An arginine on a helix of DNA topoisomerase 1 (topA) from Thermoplasma acidophilum meets both chains of the antibody Fv examined here. Around it, the target offers other charged side chains, a pair of aromatic rings and a neighbouring set of strands.

The target sequence is: FRIIIAEKADAGRRIAYFLSGGQVKSHRAKGTSYLEFEYNGSKTYLIPLSGHIVEADFESGYSDWNKIDLSDLIDARIVKNIKNKVAYQTLQAFRGKVEEIVIATDYDREGELIGVEALDIIKEGKEEIRRAKFSAL

The starting antibody is: VH: EVQLVQSGAEVKKPGATVKISCKVSGYTFTDYYIHWVQQAPGKGLEWMGRVDPYDGETYYAQKFQDKATITADKSTDTAYMELSSLRSEDTAVYFCAREPWLRGYFDYWGQGTLVTVSS VL: DIQMTQSPSSVSASVGDRVTITCKASQDIRSYVAWYQQKPGKAPKLLIYAASSLQSGVPSRFSGSGSGTDFTLTISSLQPEDFATYYCQQSDSYTFGGGTKVEIK

Folding the sequences together gives this model.
């Protein structure tokens, strides 16, 4: 089946309704949120993202500025923390189960970064990956 | 049984602030958007805005962007709308309603709260 | 925003009459329309969603049709409890039509 990664809930809804003609199921429960519909005879799931899924941070022990010598920050490692738990859990639930992943985030710097974040969570290497633009969304 | 129960009627003077509550029961609060709708006396329905109770994200109609503040408290299963700088034209019944997430319609509504603004 | 133009603004009708209410969207909205009934002093009640899907518990005399820009709510045989105001709503940005008051003749 196909996964579509969209940016923002309303943009995702518009894409799903466009592709399906209005036959869309919504799922939101237990830390997951996605839309389900049929497109070209294939079951399709659309995961709308409301911004970044992860954010950069320092390793544990470097997040309290009052307790850290500034020279230690030069050596600190940068890690990624989950910013959007629902999006992360939803993508993890689909990891390794999909044939095609379509990145339909905005064609700008933020949209490309959000798309990469989603791919890093969901893909395992055999998926067909496409980049799509939905005008007027 | 799904229910949205709103706080009681309010009488306010111009310039005041009011906060209306919408307590839900019979379903998982964070699974549905909560919307607010204005109906001025003798007038039609006008959509004001929504909140996603899961993460607190809001979206407002342009007309109400500087008038209304919509919030949700998932520890009490209660949504709120605060109206600031009240004027006589803000006299209306205010409804809360839920939307099955991203389905685009309001399947259950609160009973409405009358706010009267007069001096 | 998508504008919804609802007509007529009012209609006088008798019990048993067929009543037709229309909404026109300012742009193509596929089937993204809901219809509501509101009686005086009460909250609106959902009748129809996705242009033609009947909400559970709504009598079968209510039907919806249309796609694209032109949508219709039909009451096949008006009953005494159907005297109310009816609203369409587009589902993308939630704009309501102006309402249609159905009155006793």
């Amino acid at each position: 089946f196909r996964i579509i990664i969209a940016e923002k809930a309303d943009a995702g809804r518009r894409i799903a309704y466009f592709l399906s003609g209005g036959q869309v199921k919504s799922h939101r429960a237990k830390g997951t949120s996605y839309l389900e519909f049929e497109y070209n005879g294939s079951k399709t799931y659309l995961i709308p993202l409301s911004g970044h899924i992860v954010e950069a941070d320092f390793e544990s022990g470097y997040s309290d500025w009052n307790k850290i010598d500034l020279s230690d920050l030069i050596d600190a490692r940068i890690v990624k923390n989950i910013k959007n738990k629902v999006a992360y859990q939803t993508l993890q639930a689909f990891r390794g189960k999909v044939e095609e992943i379509v990145i339909a985030t905005d064609y700008d710097r933020e949209g490309e970064l959000i798309g990469v974040e989603a791919l890093d969570i969901i893909k395992e290497g055999k998926e067909e990956i496409r980049r799509a633009k939905f005008s007027a969304l | 049984e799904v229910q949205l129960v709103q706080s009681g009627a309010e009488v306010k003077k111009p310039g005041a602030t009011v906060k209306i509550s919408c307590k839900v029961s019979g379903y998982t609060f964070t699974d549905y958007y909560i919307h607010w709708v204005q109906q001025a006396p003798g007038k039609g329905l006008e959509w004001m805005g929504r909140v996603d109770p899961y993460d607190g994200e809001t979206y407002y109609a342009q007309k109400f962007q500087d008038k209304a503040t919509i919030t949700a408290d998932k520890s009490t299963d209660t949504a709120y709308m605060e109206l600031s700088s009240l004027r006589s034209e803000d006299t209306a019944v205010y409804f809360c309603a839920r939307e099955p997430w991203l389905r685009g319609y309001f399947d259950y509504w609160g009973q409405g709260t009358l706010v009267t603004v007069s001096s | 925003d998508i504008q919804m133009t609802q007509s007529p603004s009012s209609v006088s009708a008798s019990v048993g009459d067929r009543v037709t209410i229309t909404c026109k969207a300012s742009q193509d909205i596929r089937s993204y329309v809901a219809w509501y009934q509101q009686k005086p002093g009460k909250a609106p009640k959902l009748l129809i969603y996705a242009a033609s899907s009947l909400q559970s518990g709504v009598p079968s005399r209510f039907s919806g049709s249309g796609s694209g820009t032109d949508f219709t709510l039909t009451i096949s045989s008006l009953q005494p409890e159907d005297f109310a105001t009816y609203y369409c709503q587009q589902s993308d940005s939630y704009t309501f039509g102006g309402g249609t008051k159905v009155e006793i003749k």

Every structure and every effect on binding described here comes from computation rather than experiment. HC and LC mark the antibody's heavy and light chains, each numbered sequentially. Each variant is built on and compared with the reference, meaning the best design so far.

At the start, that arginine, target R13, hydrogen-bonds to the backbone of LC S91 and LC D92, and LC D92 forms salt bridges with target R13 and R14. HC R50 pairs with target D10 and HC D52 with target R28, while HC W101 lies against the strands.

What happens with HC Y59→R/A61→N/Q65→K, which replaces a CDR-H2 tyrosine and two framework residues, none in steady contact with the target? The predicted effect is positive, and this variant becomes the reference. HC R59 forms a salt bridge with target D10, although it also sits near the like charges of target R13 and R14. The new framework residues make no lasting contact. The salt bridge is the likeliest source of the gain, but the substitutions arrive together, so this variant cannot assign credit.

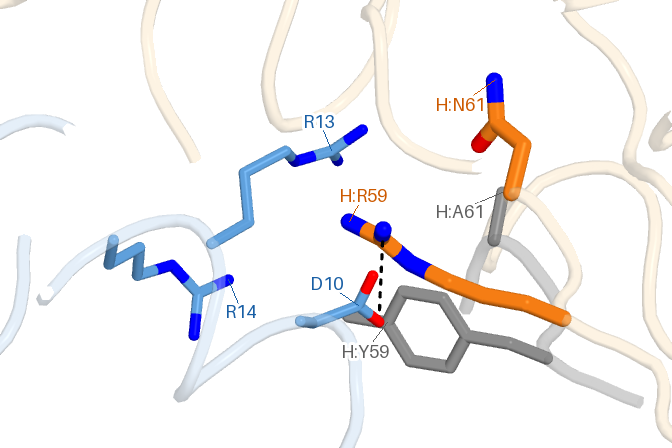
HC Y59→R/A61→N is shown with target D10, R13 and R14, with old side chains in gray, new ones in orange and target residues in blue. Each close-up shows one of several predicted models, with close polar atoms joined by dashes; a bond that most other predictions lack is treated as absent in the text.

How does the design fare with HC Y33→W/R59→Y, where the CDR-H1 tyrosine grazes target A9 and R28 and the arginine pairs with target D10? The predicted effect is strongly negative, and the reference stays. The antibody can no longer be placed reliably, so its new contacts are unknown. Losing the salt bridge and enlarging the CDR-H1 ring may both contribute.

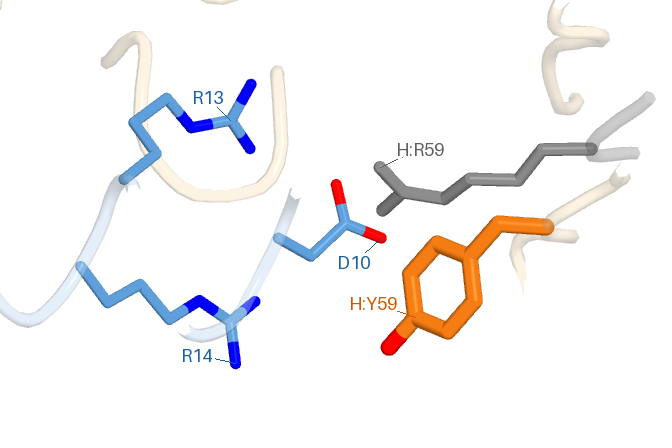
HC R59→Y is shown with target D10, R13 and R14.

What about HC R59→Y/L102→F, which changes the same arginine along with a CDR-H3 leucine resting against target A9, R13 and L35? Again the predicted effect is strongly negative, and the variant is dropped. No dependable bound arrangement emerges. Phenylalanine may be too bulky for the leucine's place, but its effect cannot be separated from the loss of the arginine.

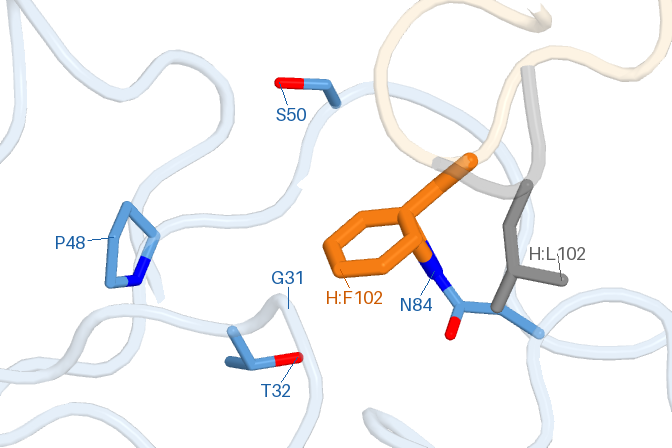
HC L102→F is shown with target G31, T32, P48, S50 and N84, with the old binder laid onto the new pose.

What does HC L102→E do alone, putting an acid where the leucine meets target A9, R13 and L35? It has a large negative effect on predicted binding and is not kept. The model gives no trustworthy contacts. Glutamate might seem a natural partner for target R13, but alanine, leucine and the stem of an arginine make a largely nonpolar surface, where burying a charge is probably costly.

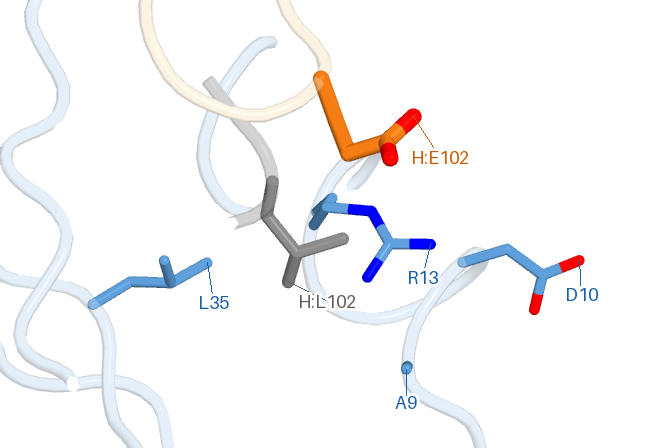
HC L102→E is shown with target A9, D10, R13 and L35.

What follows from LC D92→E, which lengthens the CDR-L3 acid that pairs with target R13 and R14? The predicted effect is about neutral, leaving the reference in place. LC E92 keeps the backbone hydrogen bond to target R13 and the salt bridge with target R14, but loses the salt bridge with target R13. Meanwhile, LC Y32 gains hydrogen bonds to target S20 and the backbone of target G22, which may offset that loss.

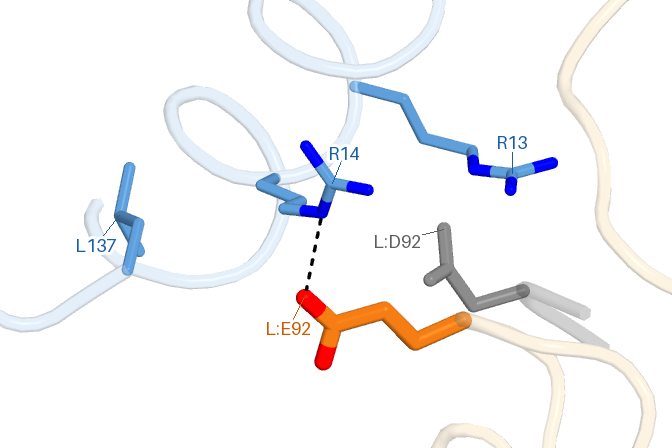
LC D92→E is shown with target R13, R14 and L137.

How does the interface respond to LC R30→Y, at a CDR-L1 arginine that leans on target F18? The effect on predicted binding is positive, and the variant is the new reference. LC Y30 lies against target Y17, G21 and G22. Glycines leave the backbone exposed, so a flat ring probably fits this patch better than a flexible, charged side chain.

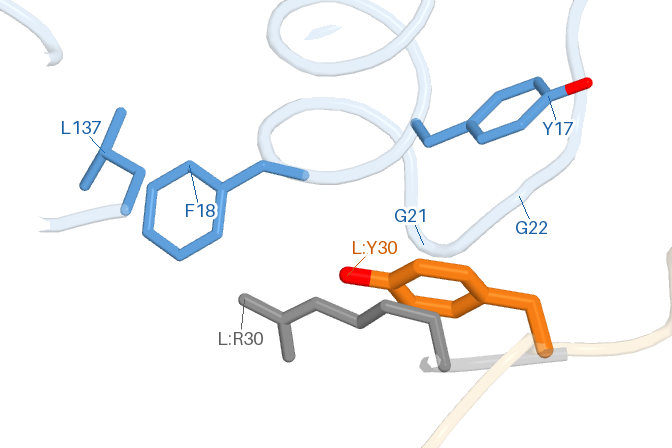
LC R30→Y is shown with target Y17, F18, G21, G22 and L137.

What comes of HC Y33→W/HC D55→S/LC S31→N, where the tyrosine brushes target A9 and the other two, in CDR-H2 and CDR-L1, have no stable partner? Together they have a negative predicted effect, so the reference is unchanged. HC W33 now presses on target A9, and LC N31 just reaches target G22 and Q23. However, HC W101 loses its packing against target S26 and L35. The larger ring may disturb the seating of CDR-H3, though this variant alone cannot single it out.

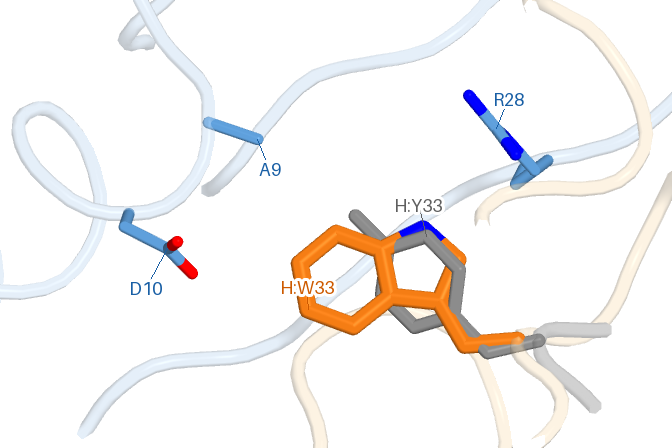
HC Y33→W is shown with target A9, D10 and R28.

What is the result of HC R59→K/LC Y30→Q, replacing the arginine paired with target D10 and the ring lying on target Y17, G21 and G22? The predicted effect is strongly negative, and neither substitution is retained. The complex is too uncertain to read contacts from. Lysine keeps the charge but lacks arginine's broad hydrogen-bonding group, while glutamine gives up the aromatic face. Either or both could be responsible.

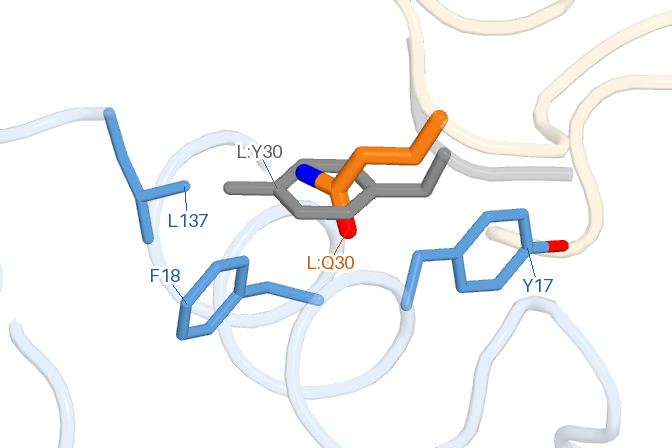
LC Y30→Q is shown with target Y17, F18 and L137, with the old binder laid onto the new pose.

What about HC R59→N by itself, which removes a charge that pairs with target D10 but lies near target R13 and R14? The predicted effect is negative, so the arginine stays. HC N59 still hydrogen-bonds to target D10, but the salt bridge and packing there are gone. This suggests that arginine's hold on the acid outweighs the nearby repulsion.

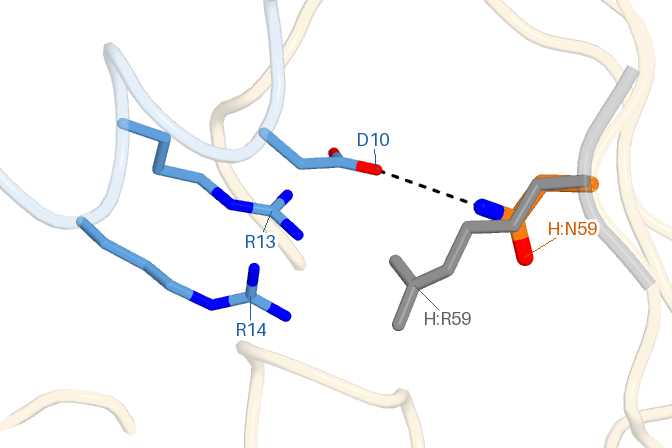
HC R59→N is shown with target D10, R13 and R14.

How does LC S31→N fare alone, at a serine with no consistent target contact? Predicted binding is essentially unchanged, and the reference stands. LC N31 rests on target G22 and hydrogen-bonds to its backbone. At the same time, LC Y30 loses touch with that glycine and LC S91 loses its backbone hydrogen bond to target R13, so gains and losses may cancel.

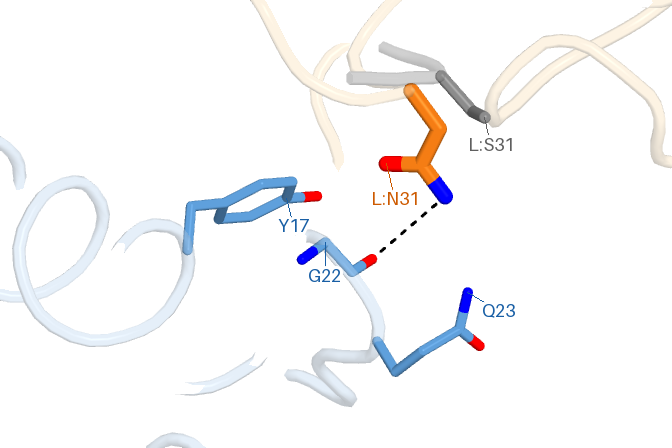
LC S31→N is shown with target Y17, G22 and Q23.

What happens with HC Y108→V, at a CDR-H3 tyrosine that does not engage the target? The predicted effect is roughly neutral, and the substitution is not carried forward. Valine makes no steady contact either. Some contacts shift elsewhere, but this position probably lies too far from the target to matter much.

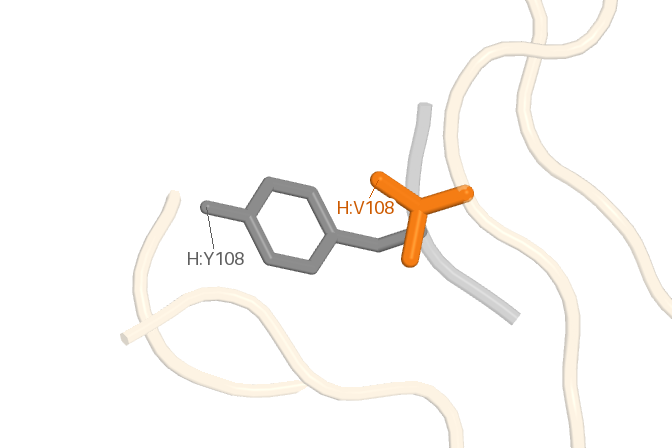
HC Y108→V is shown with no target residue close enough to be drawn.

What does HC D55→S/LC S31→N do, given that neither old residue holds a contact with the target? The predicted effect is positive, and the pair joins the reference. LC N31 again packs against target G22 and bonds to its backbone, while HC S55 finds no partner. Since LC S31→N alone is neutral, HC D55→S appears to make the difference in this combination. The contacts do not explain why. The same pair does worse when HC Y33→W accompanies it, which points to the tryptophan as the liability in that earlier variant.

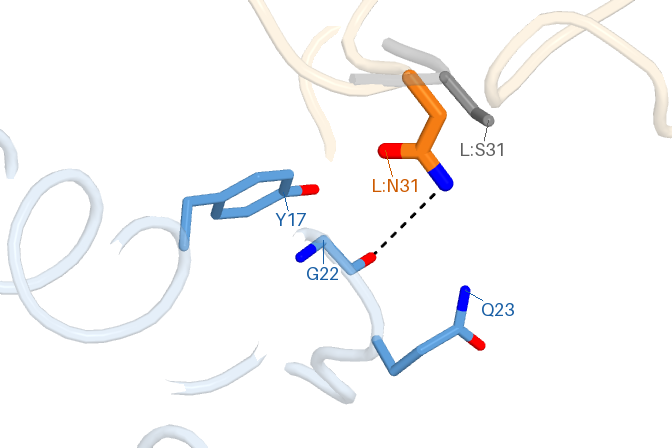
LC S31→N is shown with target Y17, G22 and Q23.

How does the design respond to HC W101→E/L102→D, where the tryptophan spans target S26, H27, R28, S33, Y34, L35 and P48, and the leucine touches target A9 and R13? The predicted effect is large and negative, and the reference holds. No reliable binding geometry is found. Despite the target arginines nearby, small acids probably cannot replace such broad packing. The tryptophan's share is unclear, because an acid at HC 102 is already very damaging alone.

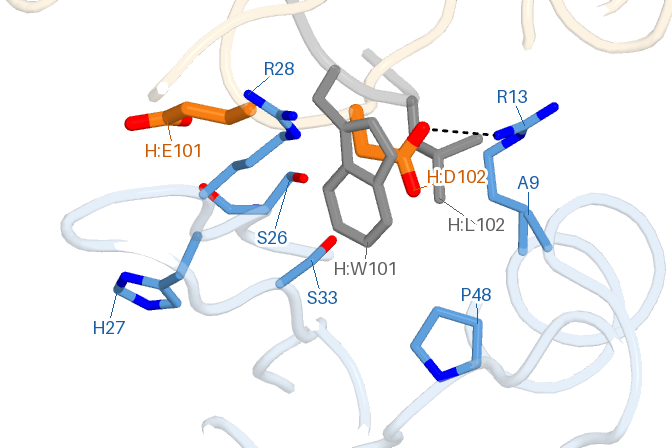
HC W101→E/L102→D is shown with target A9, R13, S26, H27, R28, S33 and P48.

What follows from HC E57→S, at a CDR-H2 glutamate that only skims target S50? The effect on predicted binding is negative, and the glutamate is kept. HC S57 has no steady contact, HC T30 loses its backbone hydrogen bond to target R28, and HC R59 no longer packs against target D10. The glutamate may help position its neighbours, since its own faint contact hardly explains the result.

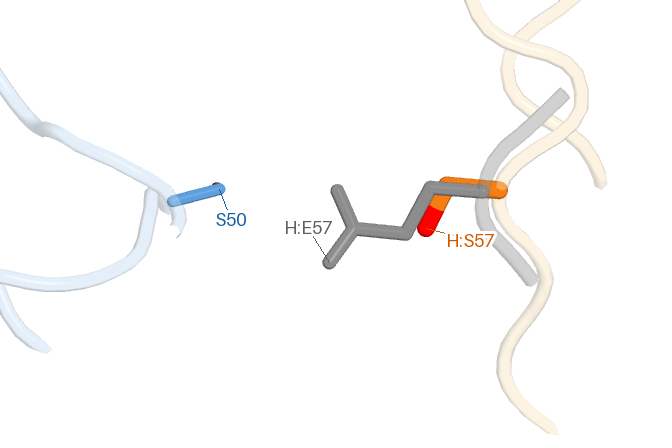
HC E57→S is shown with target S50.

The best design overall carries HC Y59→R/A61→N/Q65→K, HC D55→S and LC R30→Y/S31→N. Its predicted binding is far better than that of the starting antibody, and its interface is modelled with moderate confidence.

Its sequence is: VH: EVQLVQSGAEVKKPGATVKISCKVSGYTFTDYYIHWVQQAPGKGLEWMGRVDPYSGETRYNQKFKDKATITADKSTDTAYMELSSLRSEDTAVYFCAREPWLRGYFDYWGQGTLVTVSS VL: DIQMTQSPSSVSASVGDRVTITCKASQDIYNYVAWYQQKPGKAPKLLIYAASSLQSGVPSRFSGSGSGTDFTLTISSLQPEDFATYYCQQSDSYTFGGGTKVEIK

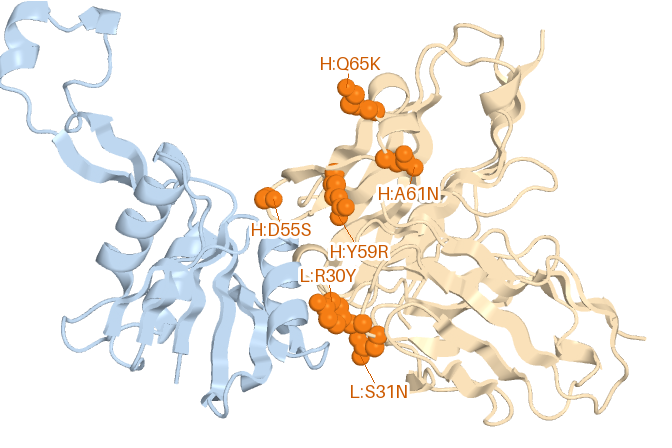
The whole final complex is shown with the target in pale blue, the binder in pale orange and the side chains that differ from the start as orange spheres.

Against this target, the predictions favor a nonpolar CDR-H3 centre, with tryptophan at HC 101 across the strands and leucine at HC 102 beside the helix. Around it they favor matched charges: arginines at HC 50 and HC 59 for target D10, aspartate at HC 52 for target R28, and either acid at LC 92 beside target R13 and R14. Of these, HC 50 and HC 52 are supported by modelled contacts alone. In CDR-L1, tyrosine suits LC 30 near target Y17 and F18, and asparagine at LC 31 is favored in combination with serine at HC 55.

The predictions also favor keeping glutamate at HC 57, and they argue against acids in the CDR-H3 centre, tryptophan at HC 33 and giving up the arginine at HC 59.